A methionine on a helix of the target, a DUF7688 domain-containing protein from Bacteroidales, lies against four side chains of the starting nanobody. Around it are other hydrophobic residues, a helical asparagine and two aspartates that form salt bridges with the binder. All structures and binding effects described here are computed rather than measured.

Target sequence: MKTEIRQNGKVILSSTDDISIPMIFKNLCGKNFSGDEYRNYLRTVCRDIGVTTGAIEYYAYNVLIEKATIPEF

Starting nanobody: DVQLVESGGGLVQAGGSLRLSCAASGFTFRNPLDYWGRQAPGKGREWVSGIMNIGGYTAYAKSVKGRFTISRDNAKNTLYLQMNNLKPEDTALYYCARASFRNVSEKYWGQGTQVTVSS

The predicted pose of the binder on its target:
């Protein structure tokens, strides 16, 4: 089993487990944050893993499951 | 070097509860992801639950959702799994694992604690 987060056609993160990537993707979407908390999270994590402003995609088994947009940070 | 040690396993009747602990020591990741997994006799490993410290997101396998709760005590560097309404099919060796956010494929593993649920 392979899950991935992709941006602009590039695989940013991948895993063979079925829990890591969905968990990370939901946080990148900002569902559990407000205002400054979310931007601070993006600055910390996105710079570390190479995610930039714009669309990101969650894939499972080479099938697109969900899209989201990373705001300016 | 990261070391993970599980405890809290044991024998319990169906419908009962247990709380597992996983004490972490050694190198501290800036943004750790922590996991509980299990392996039943003669079966492959399965992931049970995960938690991201930053952002507070938790995830659960379908088979345990609503019954198990993952949590962390950052001051004690300890991961917990509260298991309620236990079933015989929950019988397994339970282990914790930790990875960095940057490299989730390289996990550090505990040796496991046995949970046995009798009918």
């Amino acid at each position: 089993m392979k899950t991935e987060i992709r941006q602009n056609g590039k695989v940013i993160l991948s895993s063979t487990d079925d829990i890591s990537i969905p968990m990370i993707f939901k946080n990148l979407c900002g569902k559990n944050f407000s205002g400054d908390e979310y931007r601070n999270y993006l600055r910390t994590v996105c710079r570390d893993i190479g995610v930039t402003t714009g669309a990101i995609e969650y894939y499972a088994y080479n099938v697109l499951i969900e899209k989201a947009t990373i705001p300016e940070f | 070097d990261v070391q993970l040690v599980e405890s809290g396993g044991g024998l319990v009747q169906a419908g009962g509860s247990l709380r597992l602990s996983c004490a972490a020591s050694g190198f501290t990741f800036r943004n750790p992801l922590d996991y509980w997994g299990r392996q039943a006799p003669g079966k492959g490993r399965e992931w049970v639950s995960g938690i991201m410290n930053i952002g507070g997101y938790t995830a659960y396998a379908k088979s345990v959702k609503g019954r198990f709760t993952i949590s962390r005590d950052n001051a004690k560097n300890t991961l917990y799994l509260q298991m309620n309404n236990l079933k015989p099919e929950d019988t397994a060796l339970y282990y914790c694992a930790r990875a960095s956010f940057r490299n989730v494929s390289e996990k550090y593993w505990g040796q496991g604690t046995q949970v046995t649920v009798s009918s």

Numbering is sequential along each chain and follows no antibody scheme. Each substitution is made in the parent, the best binder so far, and judged against it.

Trial 1 makes Y57->T in CDR2, where the tyrosine touches target M23 and hydrogen-bonds to K26. The variant is predicted to be better able to bind and becomes the parent. Threonine still touches M23 and K26 and now bonds to target N27 and N32, suggesting that a short polar side chain suits this edge of the site.

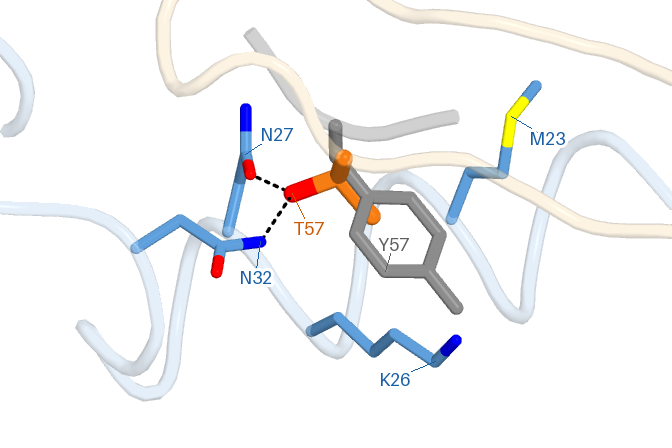
Y57->T, with the old side chain in gray, the new one in orange and target M23, K26, N27 and N32 in blue. In every panel, a dashed line is a polar contact in that particular model; the description keeps to bonds found in a majority of the models.

Trial 2 tests M52->N in CDR2, where methionine rests on target M23, I24 and N27. The substitution makes the design a poorer binder in the model. Asparagine only grazes M23 and N27, apparently giving up packing without a compensating hydrogen bond.

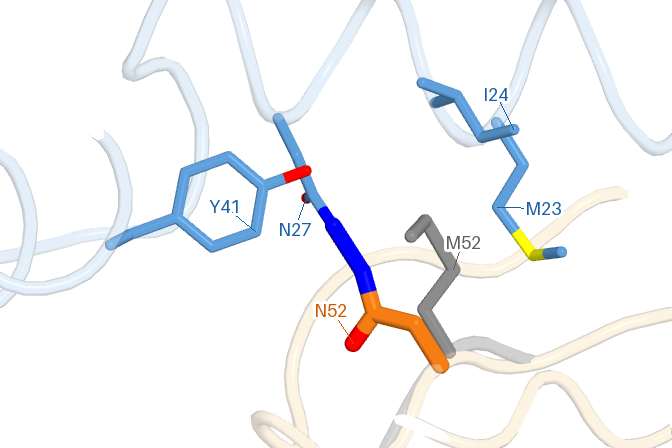
M52->N beside target M23, I24, N27 and Y41.

Trial 3 introduces G55->A at a CDR2 glycine that lightly brushes target N27, N32 and F33. The computed effect on binding is a large reduction. No reliable complex emerges; the loop may need glycine's backbone freedom or lack room for a methyl group.

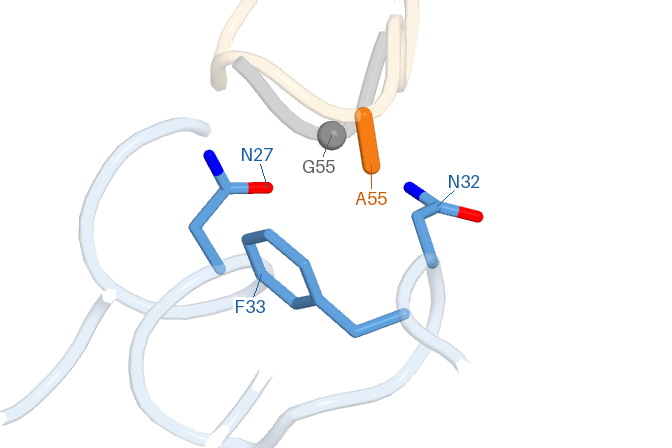
G55->A laid onto the parent's pose, near target N27, N32 and F33.

Trial 4 makes G55->D at the same glycine. This is predicted to hurt binding severely. The binder again cannot be placed with confidence, and the similar results for neutral and charged replacements point to size or backbone geometry rather than charge.

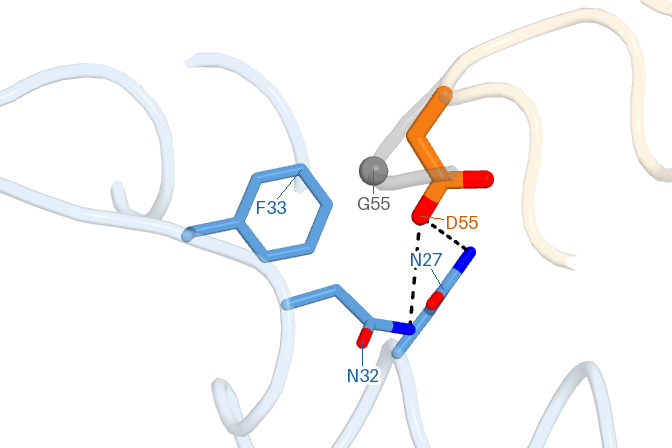
G55->D near target N27, N32 and F33.

Trial 5, M52->S, returns to the methionine over target M23, I24 and N27. The variant is expected to be far less able to bind. Its placement is uncertain, but serine is plausibly too short to replace the lost contacts.

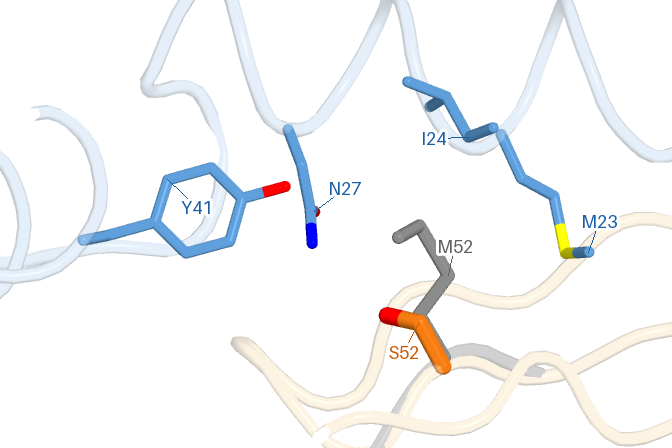
M52->S laid onto the parent's pose, with target M23, I24, N27 and Y41.

Trial 6 tests I54->S in CDR2, where the side chain meets target F33 and Y41 and the backbone bonds to N27. The modelled result is a much poorer binder. No dependable structure is available, although a small hydroxyl side chain is unlikely to cover those aromatic rings as isoleucine does.

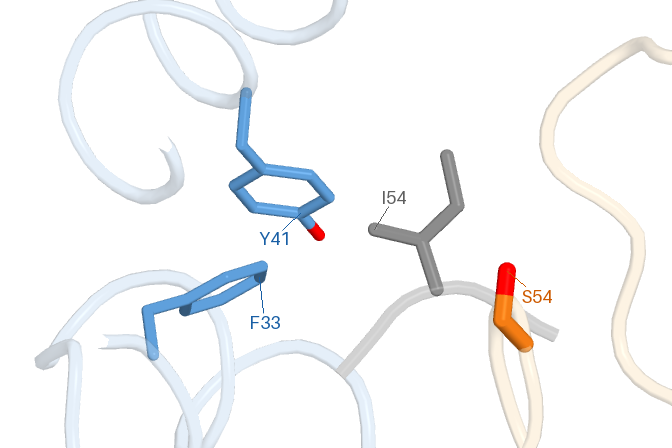
I54->S laid onto the parent's pose, with target F33 and Y41.

Trial 7 makes K107->S in CDR3, where lysine forms a salt bridge with target D17. The predicted effect is a large reduction in binding. The complex is not confidently modelled, but serine has neither lysine's charge nor its reach, so the ion pair is probably an anchor.

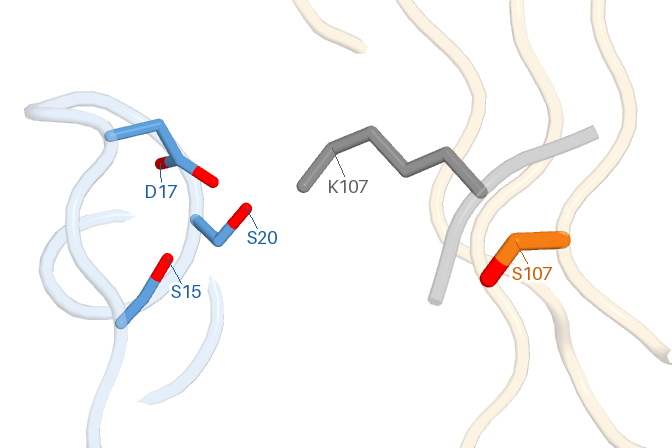
K107->S laid onto the parent's pose, with target S15, D17 and S20.

Trial 8, T57->H, replaces the threonine that touches target M23 and K26 and bonds to N27 and N32. This hurts computed binding. Histidine lies against K26, N27 and N32 and keeps the N32 bond, but loses the N27 bond and leaves M23, perhaps because its ring cannot sit as close to the helix.

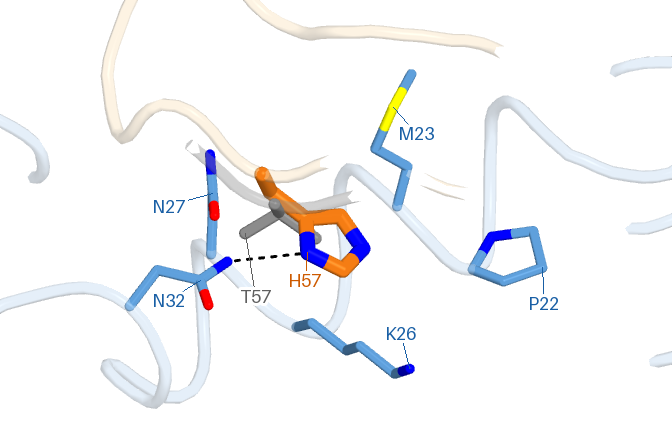
T57->H among target P22, M23, K26, N27 and N32.

Trial 9 introduces A59->L in CDR2, where alanine contacts target I19 and M23. The variant is predicted to be better able to bind and is carried forward. Leucine keeps both contacts and reaches target P22, probably burying more of this nonpolar patch. Binder L33 also gains contact with target M23 while leaving S20.

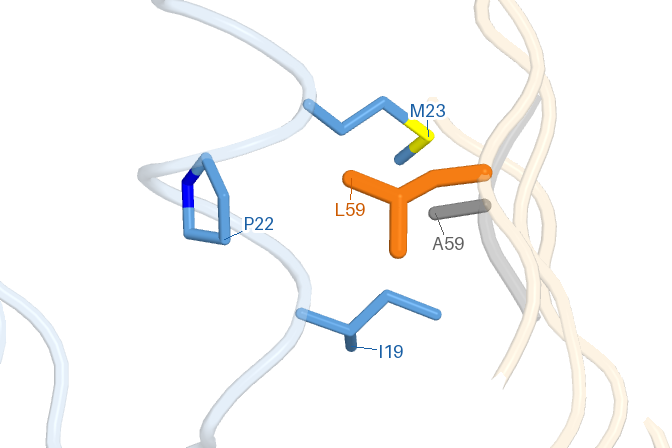
A59->L against target I19, P22 and M23.

Trial 10 makes M52->D, again at the methionine on target M23, I24 and N27. The substitution yields a better predicted binder, which becomes the parent. Aspartate trades that packing for a hydrogen bond to N27. Binder N53 also bonds to N27, and binder N31 to target D48, while binder I54 and T57 lose their N27 bonds and binder T58 loses its backbone bond to target K26. The rearranged network appears to outweigh these losses.

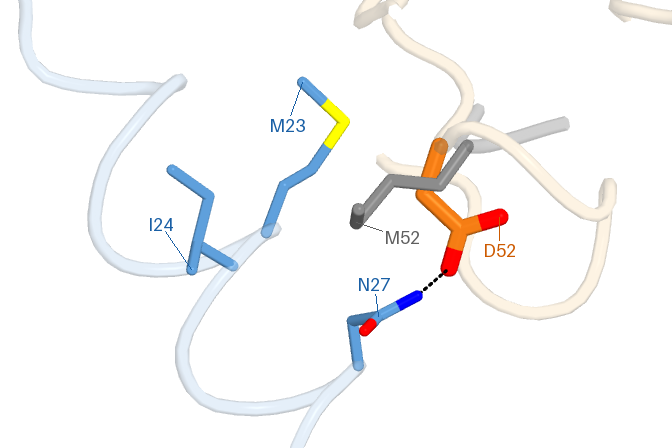
M52->D beside target M23, I24 and N27.

Trial 11, D52->L, replaces the aspartate bonded to target N27. The computed effect is a reduction in binding. Leucine touches target M23 and N27, and binder I54 and T57 regain their N27 bonds, but the new bonds from binder N31 and N53 disappear. Hydrophobic contact seems to be worth less here than the network around aspartate.

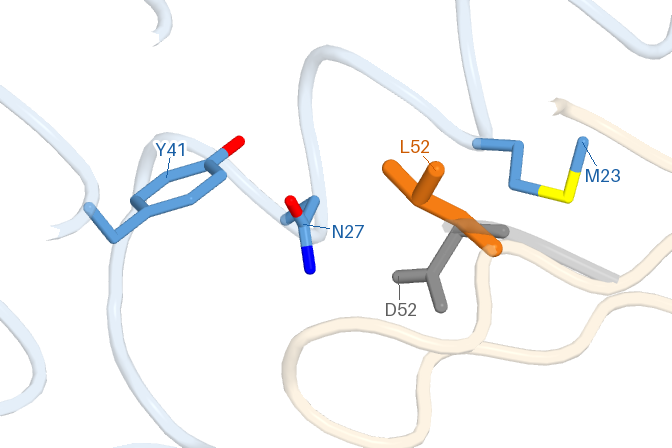
D52->L beside target M23, N27 and Y41.

Trial 12 tests T57->Q at the threonine now resting on target M23 and K26. This is predicted to hurt binding. Glutamine shifts to target N27 and N32 and bonds to the latter, so the longer side chain probably overshoots the surface that threonine covers.

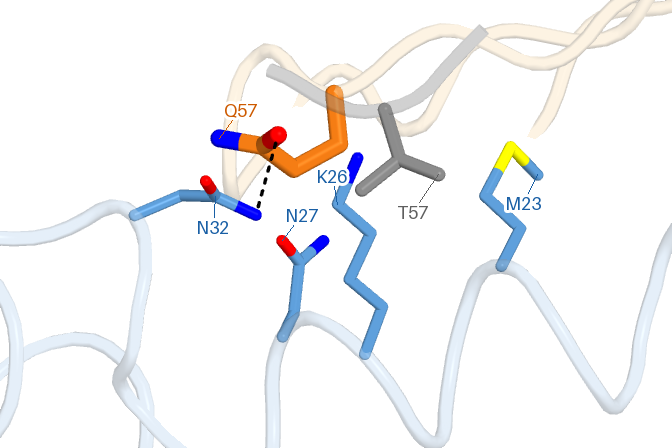
T57->Q among target M23, K26, N27 and N32.

Trial 13 makes F101->L in CDR3, where the ring contacts target I24, N27 and V45. The variant is expected to be less able to bind. Leucine keeps I24 and V45 and adds target I49 but loses N27, suggesting that a flat ring spans these helices better.

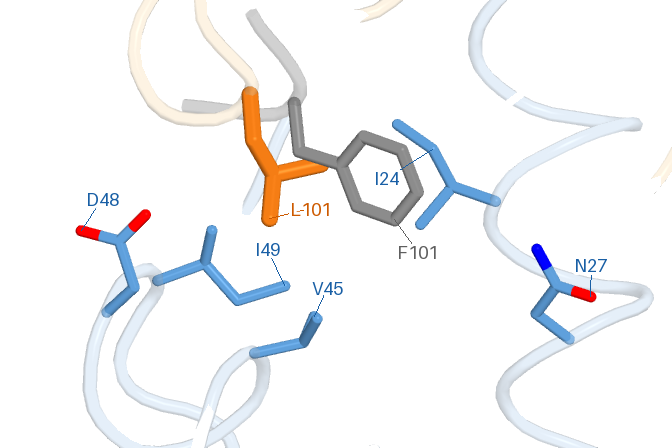
F101->L with target I24, N27, V45, D48 and I49.

Trial 14, T57->R, again replaces the threonine on target M23 and K26. It makes the design a far poorer binder in the model. Arginine extends to target N27, N32 and F33 and bonds to the N32 backbone. Like histidine and glutamine it abandons M23, and positive charge near K26 may add a penalty.

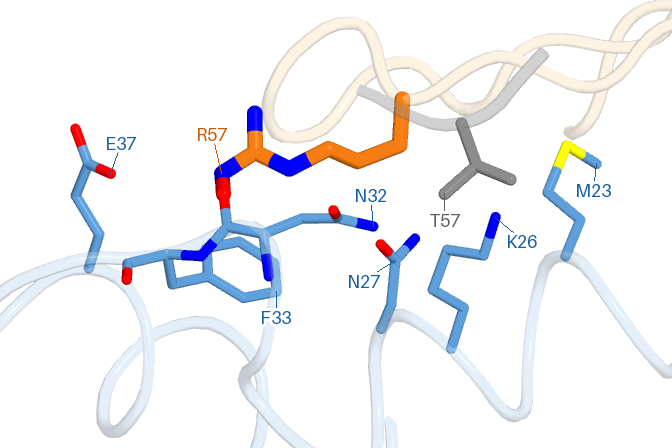
T57->R among target M23, K26, N27, N32, F33 and E37.

Trial 15, F101->Y, adds a hydroxyl to the ring on target I24, N27 and V45. The predicted effect is a reduction in binding. Tyrosine touches target I24, V45 and I49 but not N27, and binder L33 loses target S20 and M23. Accommodating the hydroxyl may disturb neighbouring packing.

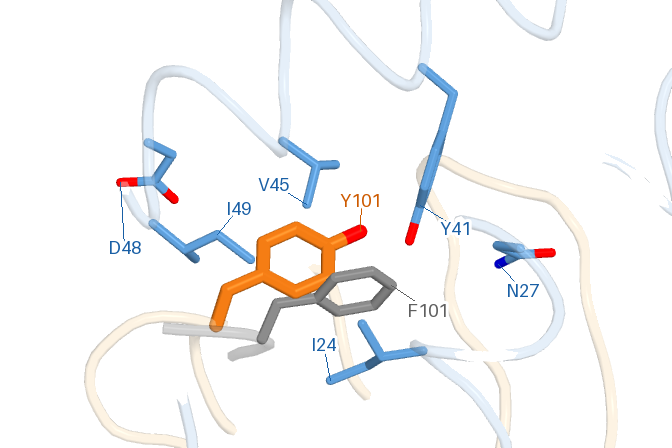
F101->Y with target I24, N27, Y41, V45, D48 and I49.

Trial 16 introduces D52->Y at the aspartate bonded to target N27. This greatly hurts computed binding. No trustworthy arrangement of the two chains is found, and the rigid ring is probably too bulky for this position.

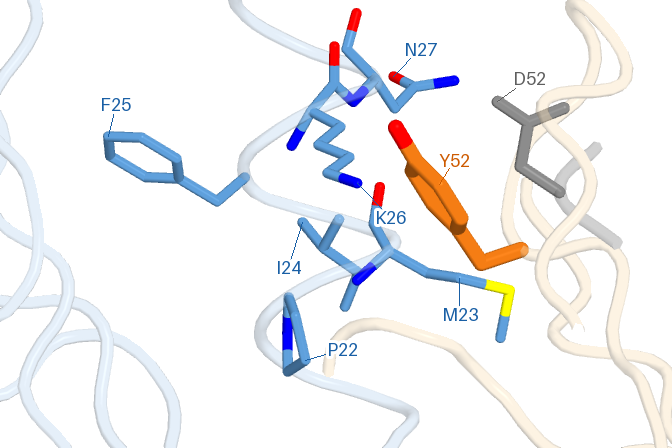
D52->Y laid onto the parent's pose, with target P22 through N27.

Trial 17 tests F101->T at the phenylalanine spanning target I24, N27 and V45. The variant is predicted to be less able to bind. Threonine retains only I24, presumably leaving much of the hydrophobic patch uncovered.

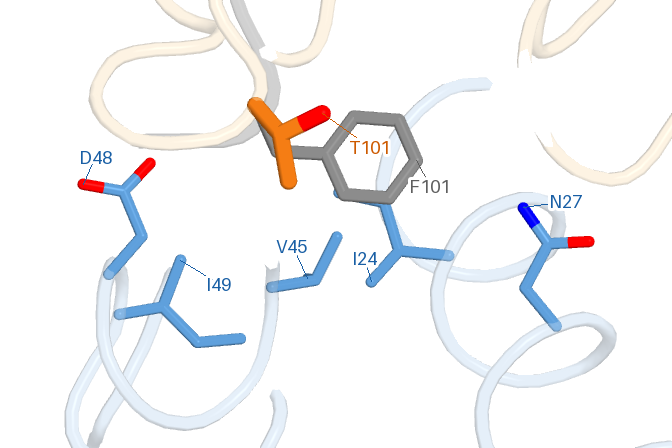
F101->T with target I24, N27, V45, D48 and I49.

Trial 18 makes S105->N in CDR3, where serine scarcely reaches target S14 and S15. The substitution gives a better predicted binder and is kept. Asparagine lies against S15 and hydrogen-bonds to the backbone of target S14 and T16 and the side chains of S15 and T16. Its longer reach and an amide that both donates and accepts hydrogen bonds likely suit this polar strand end.

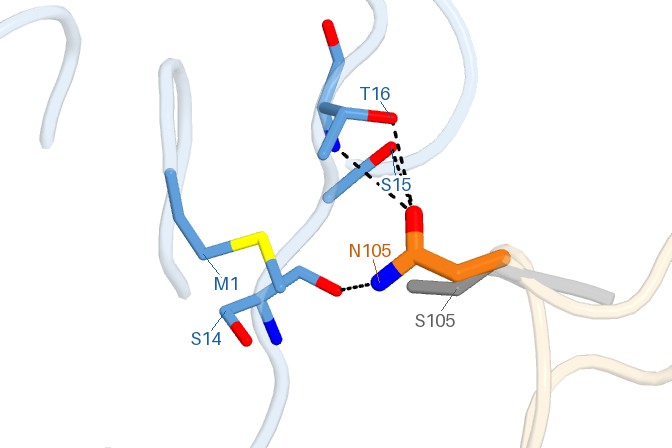
S105->N beside target M1, S14, S15 and T16.

The best design of the series carries M52->D + Y57->T + A59->L + S105->N. It is predicted to bind far better than the start, and its interface is modelled with confidence.

Final nanobody: DVQLVESGGGLVQAGGSLRLSCAASGFTFRNPLDYWGRQAPGKGREWVSGIDNIGGTTLYAKSVKGRFTISRDNAKNTLYLQMNNLKPEDTALYYCARASFRNVNEKYWGQGTQVTVSS

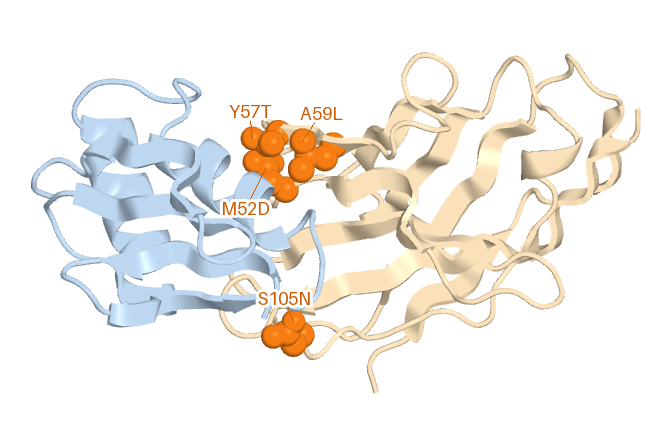
The final complex, with the target in pale blue, the binder in pale orange and side chains that differ from the start as orange spheres.

The predictions favor a binder that covers the target's hydrophobic helical surfaces and satisfies the polar groups beside them. Binder L33, Y35, W47 and a leucine at 59 cover the region from target I19 to I24. Binder position 54 needs a nonpolar side chain against target F33 and Y41, and position 101 prefers phenylalanine over target I24, V45 and I49. The favored polar residues on the binder are aspartate at 52 for target N27, asparagine at 105 for target S14 to T16, and lysine at 107 for target D17. A compact threonine at binder position 57 fits against target M23 and K26.

On the binder, the predictions argue against replacing G55, putting serine at 54 or 107, using long or aromatic side chains at 57, and shrinking or hydroxylating F101. At position 52, neither polarity nor hydrophobic bulk alone appears to match aspartate.